# Designing a minibinder against CtsR

CtsR is a transcriptional regulator from Bacillota that represses heat-shock genes. The site is a largely helical surface where hydrophobic side chains lie among charged ones, bordered by loops.

Target sequence: MWSLADEMENWIKELLGAAEEGVVELRRSELASRFSCVPSQVTYVLTTRFVPERGYRVESHRGAGGYIRIVKLPRTDCRARLASRVGNRLSEREALSLVADLCRAGLIDEAAGRYLALVLRDEALGLPAALAAEVRARMLFTLLANV

The starting binder has 84 residues: NKKEKKKKFAFIFIKIMKEIFKLIFKYAGISEDDVENFFNNTFKSLKKLIKDDDDDMDDFFDELREELRKIFKFLREVVKKKKS

Structure prediction before any mutation:
């Protein structure tokens, strides 16, 4: 069972996927009416689910009813943001967090994400910590350069 | 479409393998011929995996994991033989 927030998130993502420019303009009242919820629930979804780290930007515009402009960031912007987090060494925790963000940004699918989460673990690498961290960094940087 | 996804990840996997082998070379000084032979064998295996395209993506990634496991084992052996 998924939450109202999950339903609203999915619907907005479908609208963004259908939009040729990756931009959707809505009113908070339209979302609240469609999902039979209060405007604060709409604000919650926008501020937690549509963040730059997940490949989105939300712009609020003052005026009659207040328009919300939701922008799906280009794949190159998402890659650049995630690539900036890859240094010369990555811990297991850092690497798994990056894999999760890659999935959320749509740069890799869930099967690839599960594969990466398994092979980046200490137990899969079986290497001294410093070398393991370097291997992780090289693997994820190479992935990001090519997705 | 599934075949295209496999080709894309096979390409990325080959590039990842090259980066790992650069580390192996740095630690062990192994010959470039040994690296090239390992790479050519892996490439042949990946071509077979792409042609068998009726499997789901989980099966494809399980086979990639097995190939990567071989690479990590080799790197572990090189590191254990100790160089300084």
């Amino acid at each position: 069972m998924w939450s109202l927030a999950d339903e609203m998130e999915n619907w907005i993502k479908e609208l963004l996927g259908a939009a040729e420019e990756g931009v959707v303009e809505l009113r908070r009242s339209e979302l609240a009416s469609r999902f039979s919820c209060v405007p604060s629930q709409v604000t919650y979804v926008l501020t937690t689910r549509f963040v730059p780290e997940r490949g989105y930007r939300v712009e609020s515009h003052r005026g009659a009813g207040g328009y919300i402009r939701i922008v799906k960031l280009p794949r190159t912007d998402c890659r650049a943001r995630l690539a900036s987090r890859v240094g010369n060494r990555l811990s297991e925790r850092e690497a798994l967090s990056l894999v999760a963000d890659l999935c959320r940004a749509g740069l890799i699918d869930e099967a690839a994400g599960r594969y990466l989460a398994l092979v980046l673990r200490d137990e899969a690498l079986g290497l001294p910590a410093a070398l393991a961290a370097e291997v992780r960094a090289r693997m994820l940087f190479t992935l990001l350069a090519n997705v | 479409n599934k075949k295209e996804k496999k080709k894309k990840f096979a390409f990325i996997f080959i590039k990842i393998m090259k980066e790992i082998f650069k580390l192996i070379f740095k630690y062990a000084g192994i010959s470039e011929d040994d690296v090239e032979n390992f790479f050519n064998n892996t490439f042949k295996s990946l071509k077979k995996l792409i042609k068998d395209d009726d499997d789901d993506m989980d099966d494809f990634f399980d086979e990639l994991r097995e190939e990567l496991r071989k690479i990590f084992k080799f790197l572990r052996e090189v590191v254990k033989k100790k160089k300084s």

Nothing here is measured in a lab: the structures are computed, and each outcome reflects how a prediction rates the interface.

Binder helices 1 and 4 face the target. Each candidate is made from, and compared with, the best design so far, called the reference. Edited positions always belong to the binder.

## Helices 1 and 4 across the site

What happens with K to R at position 5 and L to Q at position 68? Predicted affinity increases, and this candidate becomes the reference. R5, in helix 1, keeps the lysine's salt bridge to target D109. Q68, in helix 4, still rests against target V119 but adds hydrogen bonds to its backbone and to target Y115. An amide can pair with polar groups that leucine cannot, which may explain the gain, though neither edit is tested alone.

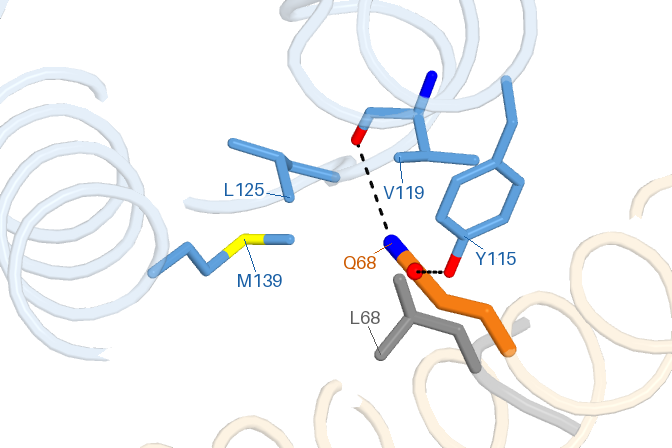
L to Q at position 68 near target Y115 and V119, with the old side chain gray, the new one orange and target residues blue. Dashes in these pictures mark polar contacts in a single prediction; the description keeps to bonds found in a majority of the models.

Does shortening helix 1 side chains, I to V at position 20 and L to V at position 23, matter? The prediction hardly moves, so the reference stays. V20 still meets target V135 and M139, and V23 still meets target E134 and R138. Valine apparently reaches far enough.

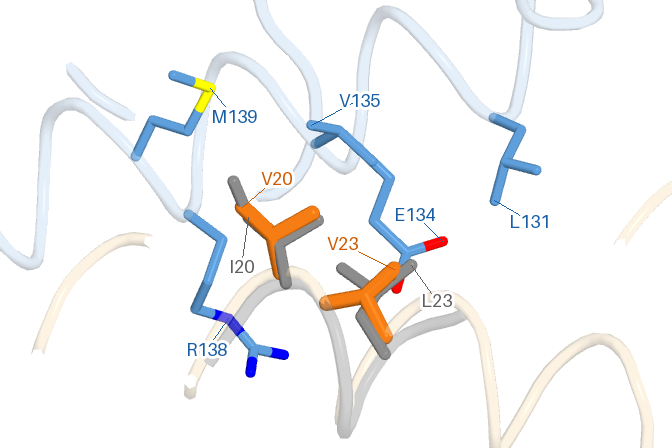
I to V at position 20 and L to V at position 23, near target E134, V135, R138 and M139.

How about F to H at position 13, F to S at position 72 and R to Q at position 76? The calculation strongly disfavors them. H13 replaces packing on target Y115 with a hydrogen bond. S72 gives up target L125, L127 and V135 for a hydrogen bond to the A124 backbone, which Q76 no longer reaches. Lost hydrophobic contact is a plausible cause, but the edits cannot be separated here.

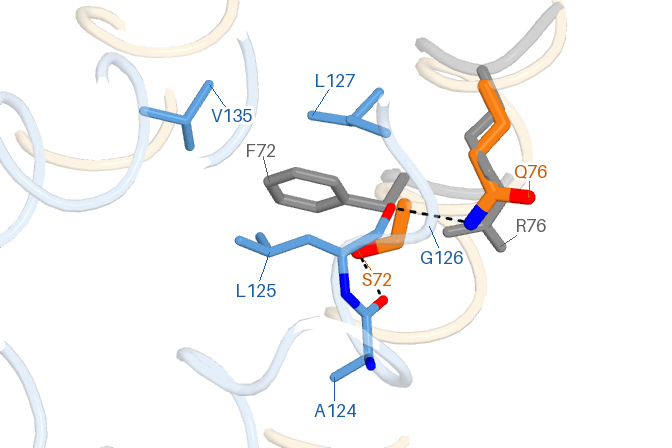
F to S at position 72 and R to Q at position 76, beside target A124 through L127.

What follows from F to W at position 9, V to A at position 35 and K to E at position 83? This candidate outperforms the reference in silico and replaces it. W9 keeps target A112 and L143 and trades Y115 for I108, while binder Q68 loses its hydrogen bond to Y115. Position 35 has no steady target contact, and position 83 only grazes target P128. The larger ring may fill its hydrophobic patch better, though the credit remains shared.

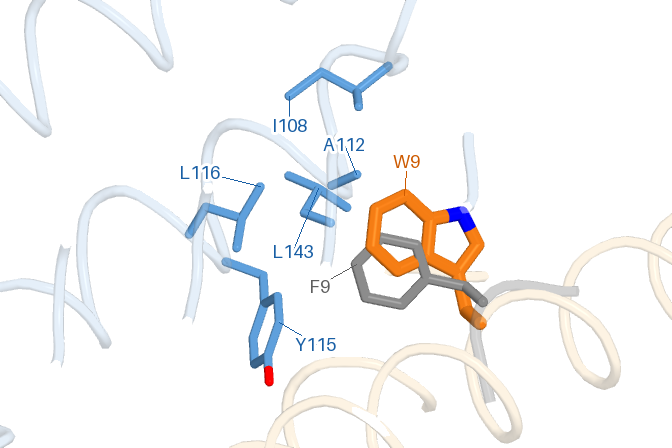
F to W at position 9, among target I108, A112, Y115 and L143.

## Around target L125 and V135

What do I to V at position 20, R to L at position 65 and R to Q at position 76 do? Predicted affinity holds level, and the reference stands. V20 keeps its partners. L65 retains target Y115 but loses L118 and V119. Q76, like arginine, bonds to the target's L125 backbone and lies against G126, suggesting that this contact needs no charge.

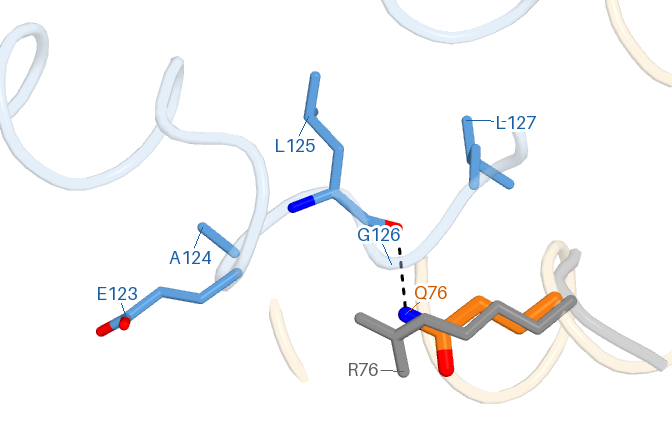
R to Q at position 76, beside target L125 and G126.

And M to A at position 17 with R to Q at position 76? The calculation shows no real preference. Neither residue at position 17 engages the target steadily, and glutamine again preserves the bond to the target's L125 backbone.

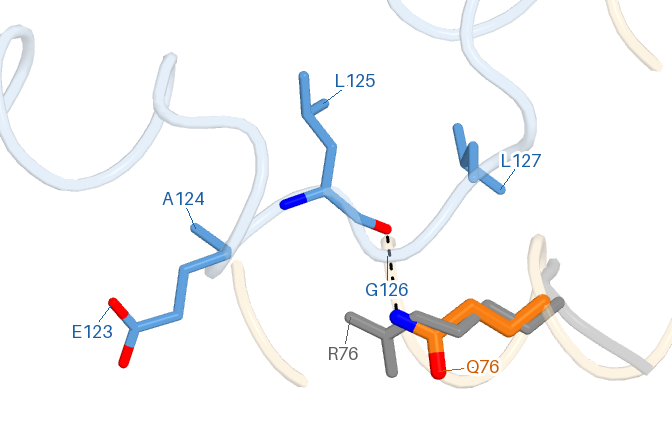
R to Q at position 76, with the target stretch from E123 to L127.

What comes of L to V at position 23 with F to S at position 72? The candidate matches the reference in silico. V23 adds target V135 to its partners, while S72 again swaps hydrophobic packing for the target's A124 backbone. With both serine 72 and glutamine 76 tolerated in separate candidates, suspicion for the earlier large drop falls on H13 or the combination, although the reference has since changed.

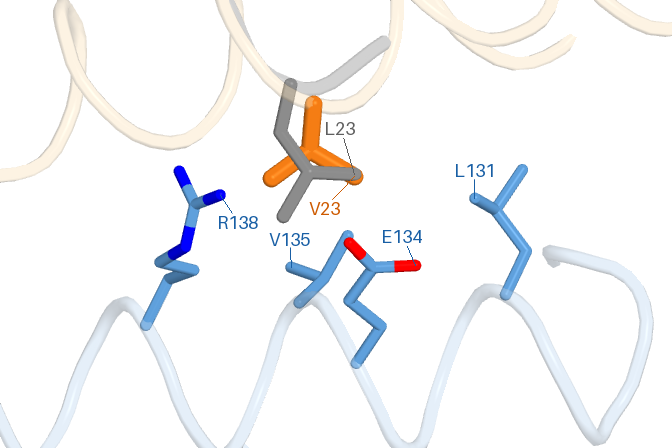
L to V at position 23, near target E134, V135 and R138.

Do I to L at position 14 and I to V at position 20 shift anything? Predicted affinity is essentially unchanged. Position 14 makes no steady target contact, and V20 still covers target V135 and M139.

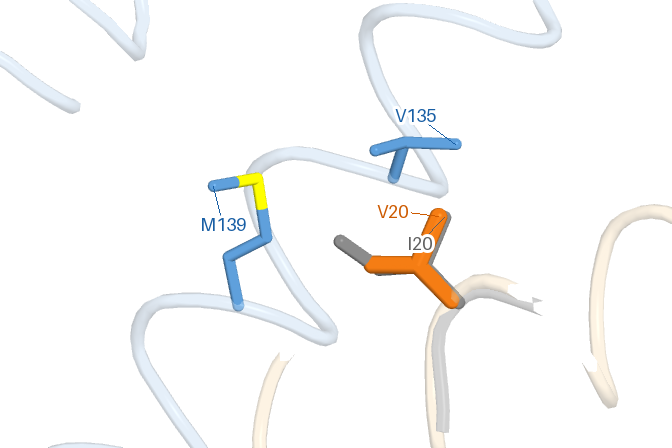
I to V at position 20, beside target V135 and M139.

## Binder loop positions and the R138 edge

What about F to K at position 43 and K to N at position 51? The calculation is indifferent. Both are loop positions with no steady target contact before or after, which probably explains why.

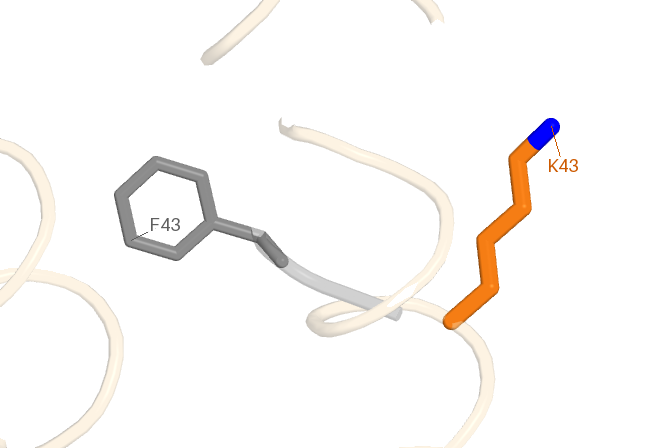
F to K at position 43, with the old binder laid onto the new pose and no target residue close enough to draw.

How does helix 1 take K to H at position 15, E to D at position 19 and L to Q at position 23? It performs about equally in silico, leaving the reference in place. Position 15 only brushes the target either way. The shorter D19 loses the salt bridge to target R138 but hydrogen-bonds to T142, and Q23 bonds to the target's E134 backbone. This edge seems to accept alternative polar pairings.

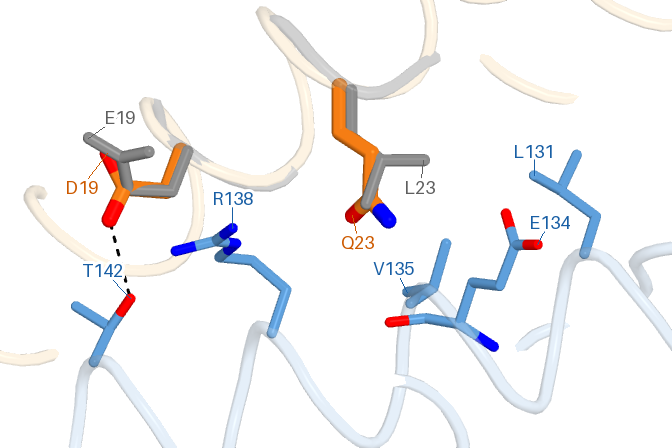
E to D at position 19 and L to Q at position 23, near target E134, R138 and T142.

## Helix 4, from target A111 to P128

What is the effect of F to I at position 61 and R to Y at position 65? Predicted affinity decreases. I61 keeps target A111 and Y115 but loses A112. Y65 loses target Y115, and binder Q68 loses its bond to the V119 backbone. Small alanines leave room for a broad ring, which isoleucine may fill poorly, though the bulky tyrosine could also contribute.

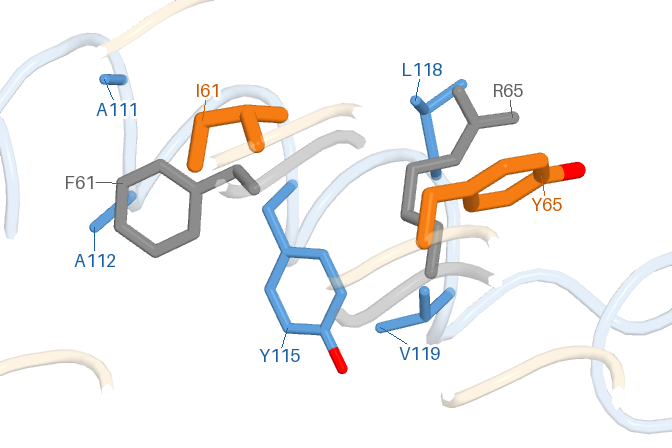
F to I at position 61 and R to Y at position 65, near target A111, A112, Y115 and V119.

Where do I to W at position 20, L-like packing from Q to M at position 68, and R to H at position 76 lead? The candidate underperforms badly in silico. The model cannot place it with confidence, so there are no new contacts to read. Tryptophan might crowd target V135 and M139, and methionine cannot donate the bond to V119, but both explanations are conjecture.

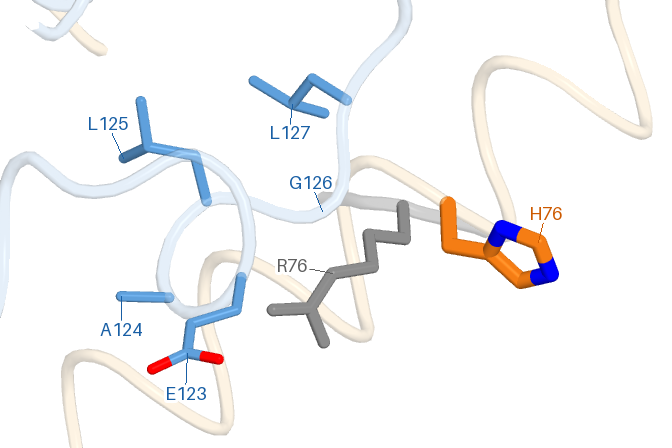
R to H at position 76 near target L125 and G126, with the candidate laid onto the earlier design's pose.

What results from F to L at position 11, R to A at position 65 and R to Q at position 76? Predicted affinity stays about the same. Position 11 has no steady contact, Q76 keeps its backbone bond, and A65 touches only target Y115. Arginine's reach to target L118 and V119 looks dispensable.

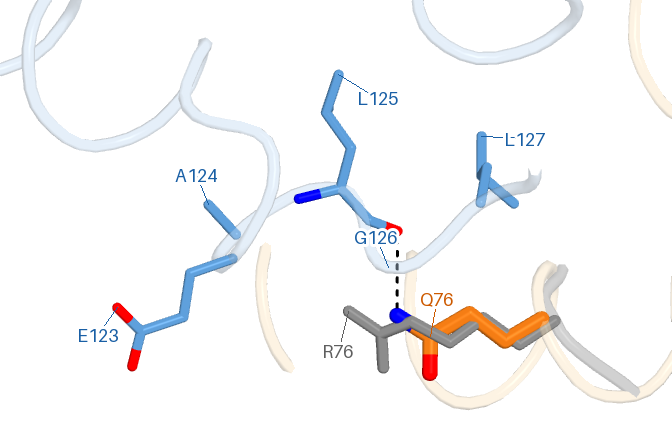
R to Q at position 76, next to target A124, L125 and G126.

How do F to R at position 11, F to V at position 61 and R to W at position 76 fare? They are disfavored by the calculation. R11 stays clear of the target, and W76 moves its backbone bond from target L125 to G126 while touching L127. Like isoleucine, V61 loses target A112, and binder Q68 again loses its bond to V119. The repetition points toward position 61 without isolating it.

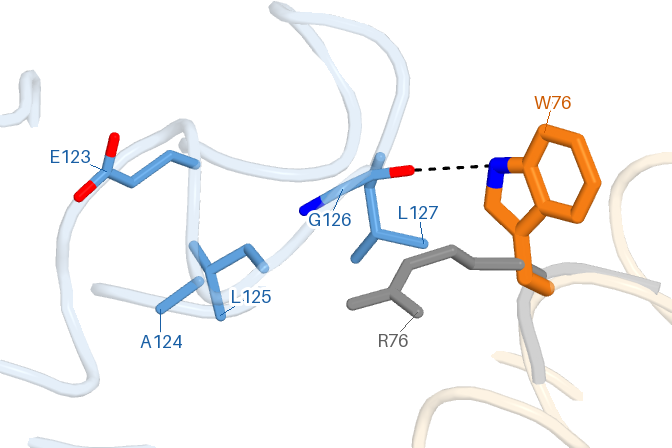
R to W at position 76, beside target L125, G126 and L127.

What about K to L at position 15, D to K at position 58 and V to W at position 79? This candidate underperforms in silico. L15 remains marginal, and W79 meets target P128 and L131 as valine did. K58 loses the salt bridge to target R114, putting a positive charge where a negative one paired, which is the likeliest cause.

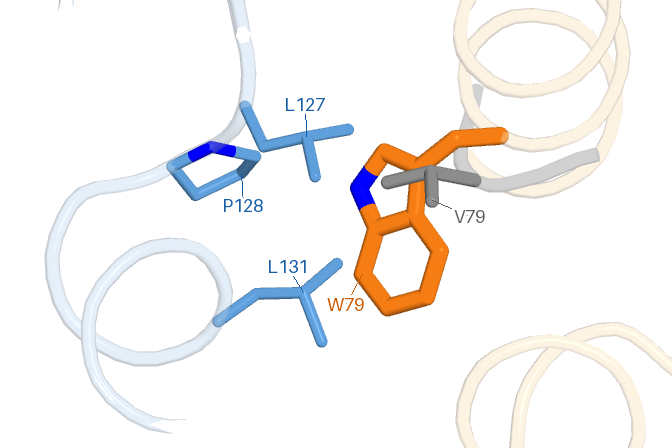
V to W at position 79, near target L127, P128 and L131.

What happens with F to M at position 13 and F to E at position 61? Predicted affinity decreases sharply. M13 sits more fully against target Y115, but E61 loses A112 and Y115 and scarcely reaches A111. The salt bridges to target D109 and R114 also vanish. A carboxylate probably suits this hydrophobic patch poorly and unsettles its neighbors.

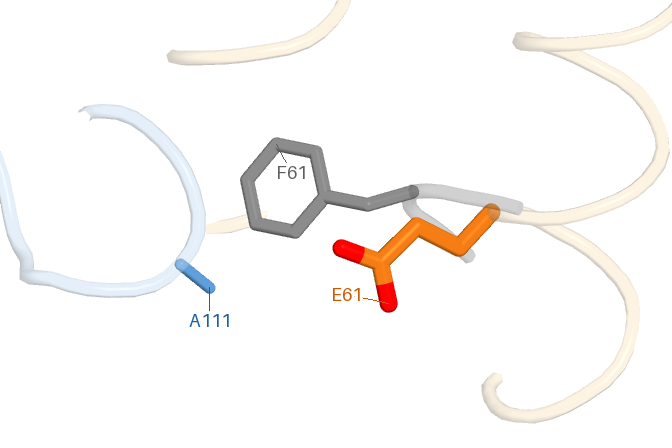
F to E at position 61 near target A111, with the old binder laid onto the new pose.

And L to T at position 64 with F to L at position 72? The calculation disfavors the pair. T64 still touches target Y115, while L72 keeps target L125 but loses L127 and V135. Since serine was tolerated at 72, that loss is an incomplete explanation. Threonine, smaller and less suited to helices than leucine, may be responsible, but the contacts do not settle it.

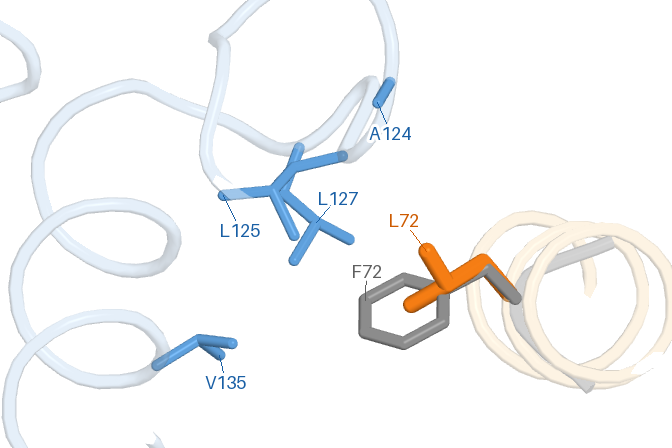
F to L at position 72, near target L125, L127 and V135.

## What CtsR wants from a binder

The best design is the fourth candidate, which carries R5, W9, A35, Q68 and E83. It outperforms the start in silico, with a confidently predicted interface.

Its sequence is: NKKERKKKWAFIFIKIMKEIFKLIFKYAGISEDDAENFFNNTFKSLKKLIKDDDDDMDDFFDELREEQRKIFKFLREVVKKKES

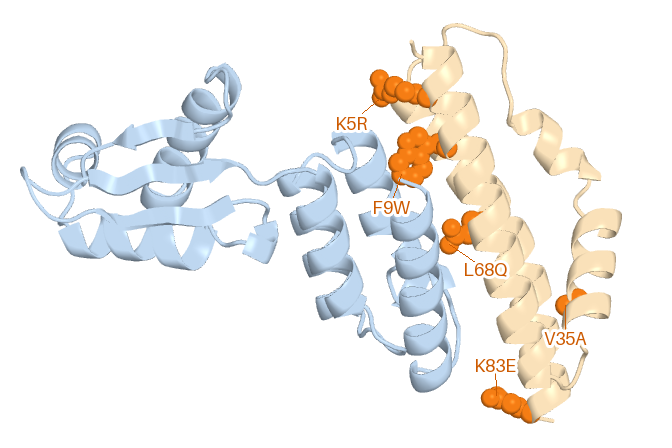
The final complex, with the target pale blue, the binder pale orange and side chains that differ from the start as orange spheres.

The predictions favor a hydrophobic center on the binder: W9 against target I108, A112 and L143, F61 against A111, A112 and Y115, and L64 beside Y115. Medium or small aliphatic residues at binder positions 16 and 20 cover target M139. Around these, the favored design pairs R5 with target D109 and D58 with target R114, and offers hydrogen-bond donors at 68 and 76 to the target's V119 and L125 backbones.

Binder positions 19, 23 and 65 accept some smaller or differently polar residues, and 72 tolerates serine in one setting. The calculations argue most consistently against replacing F61, especially with an acid. More tentatively, since these edits came with others, they discourage a positive charge at 58, tryptophan at 20, histidine at 13, threonine at 64 and losing the amide at 68.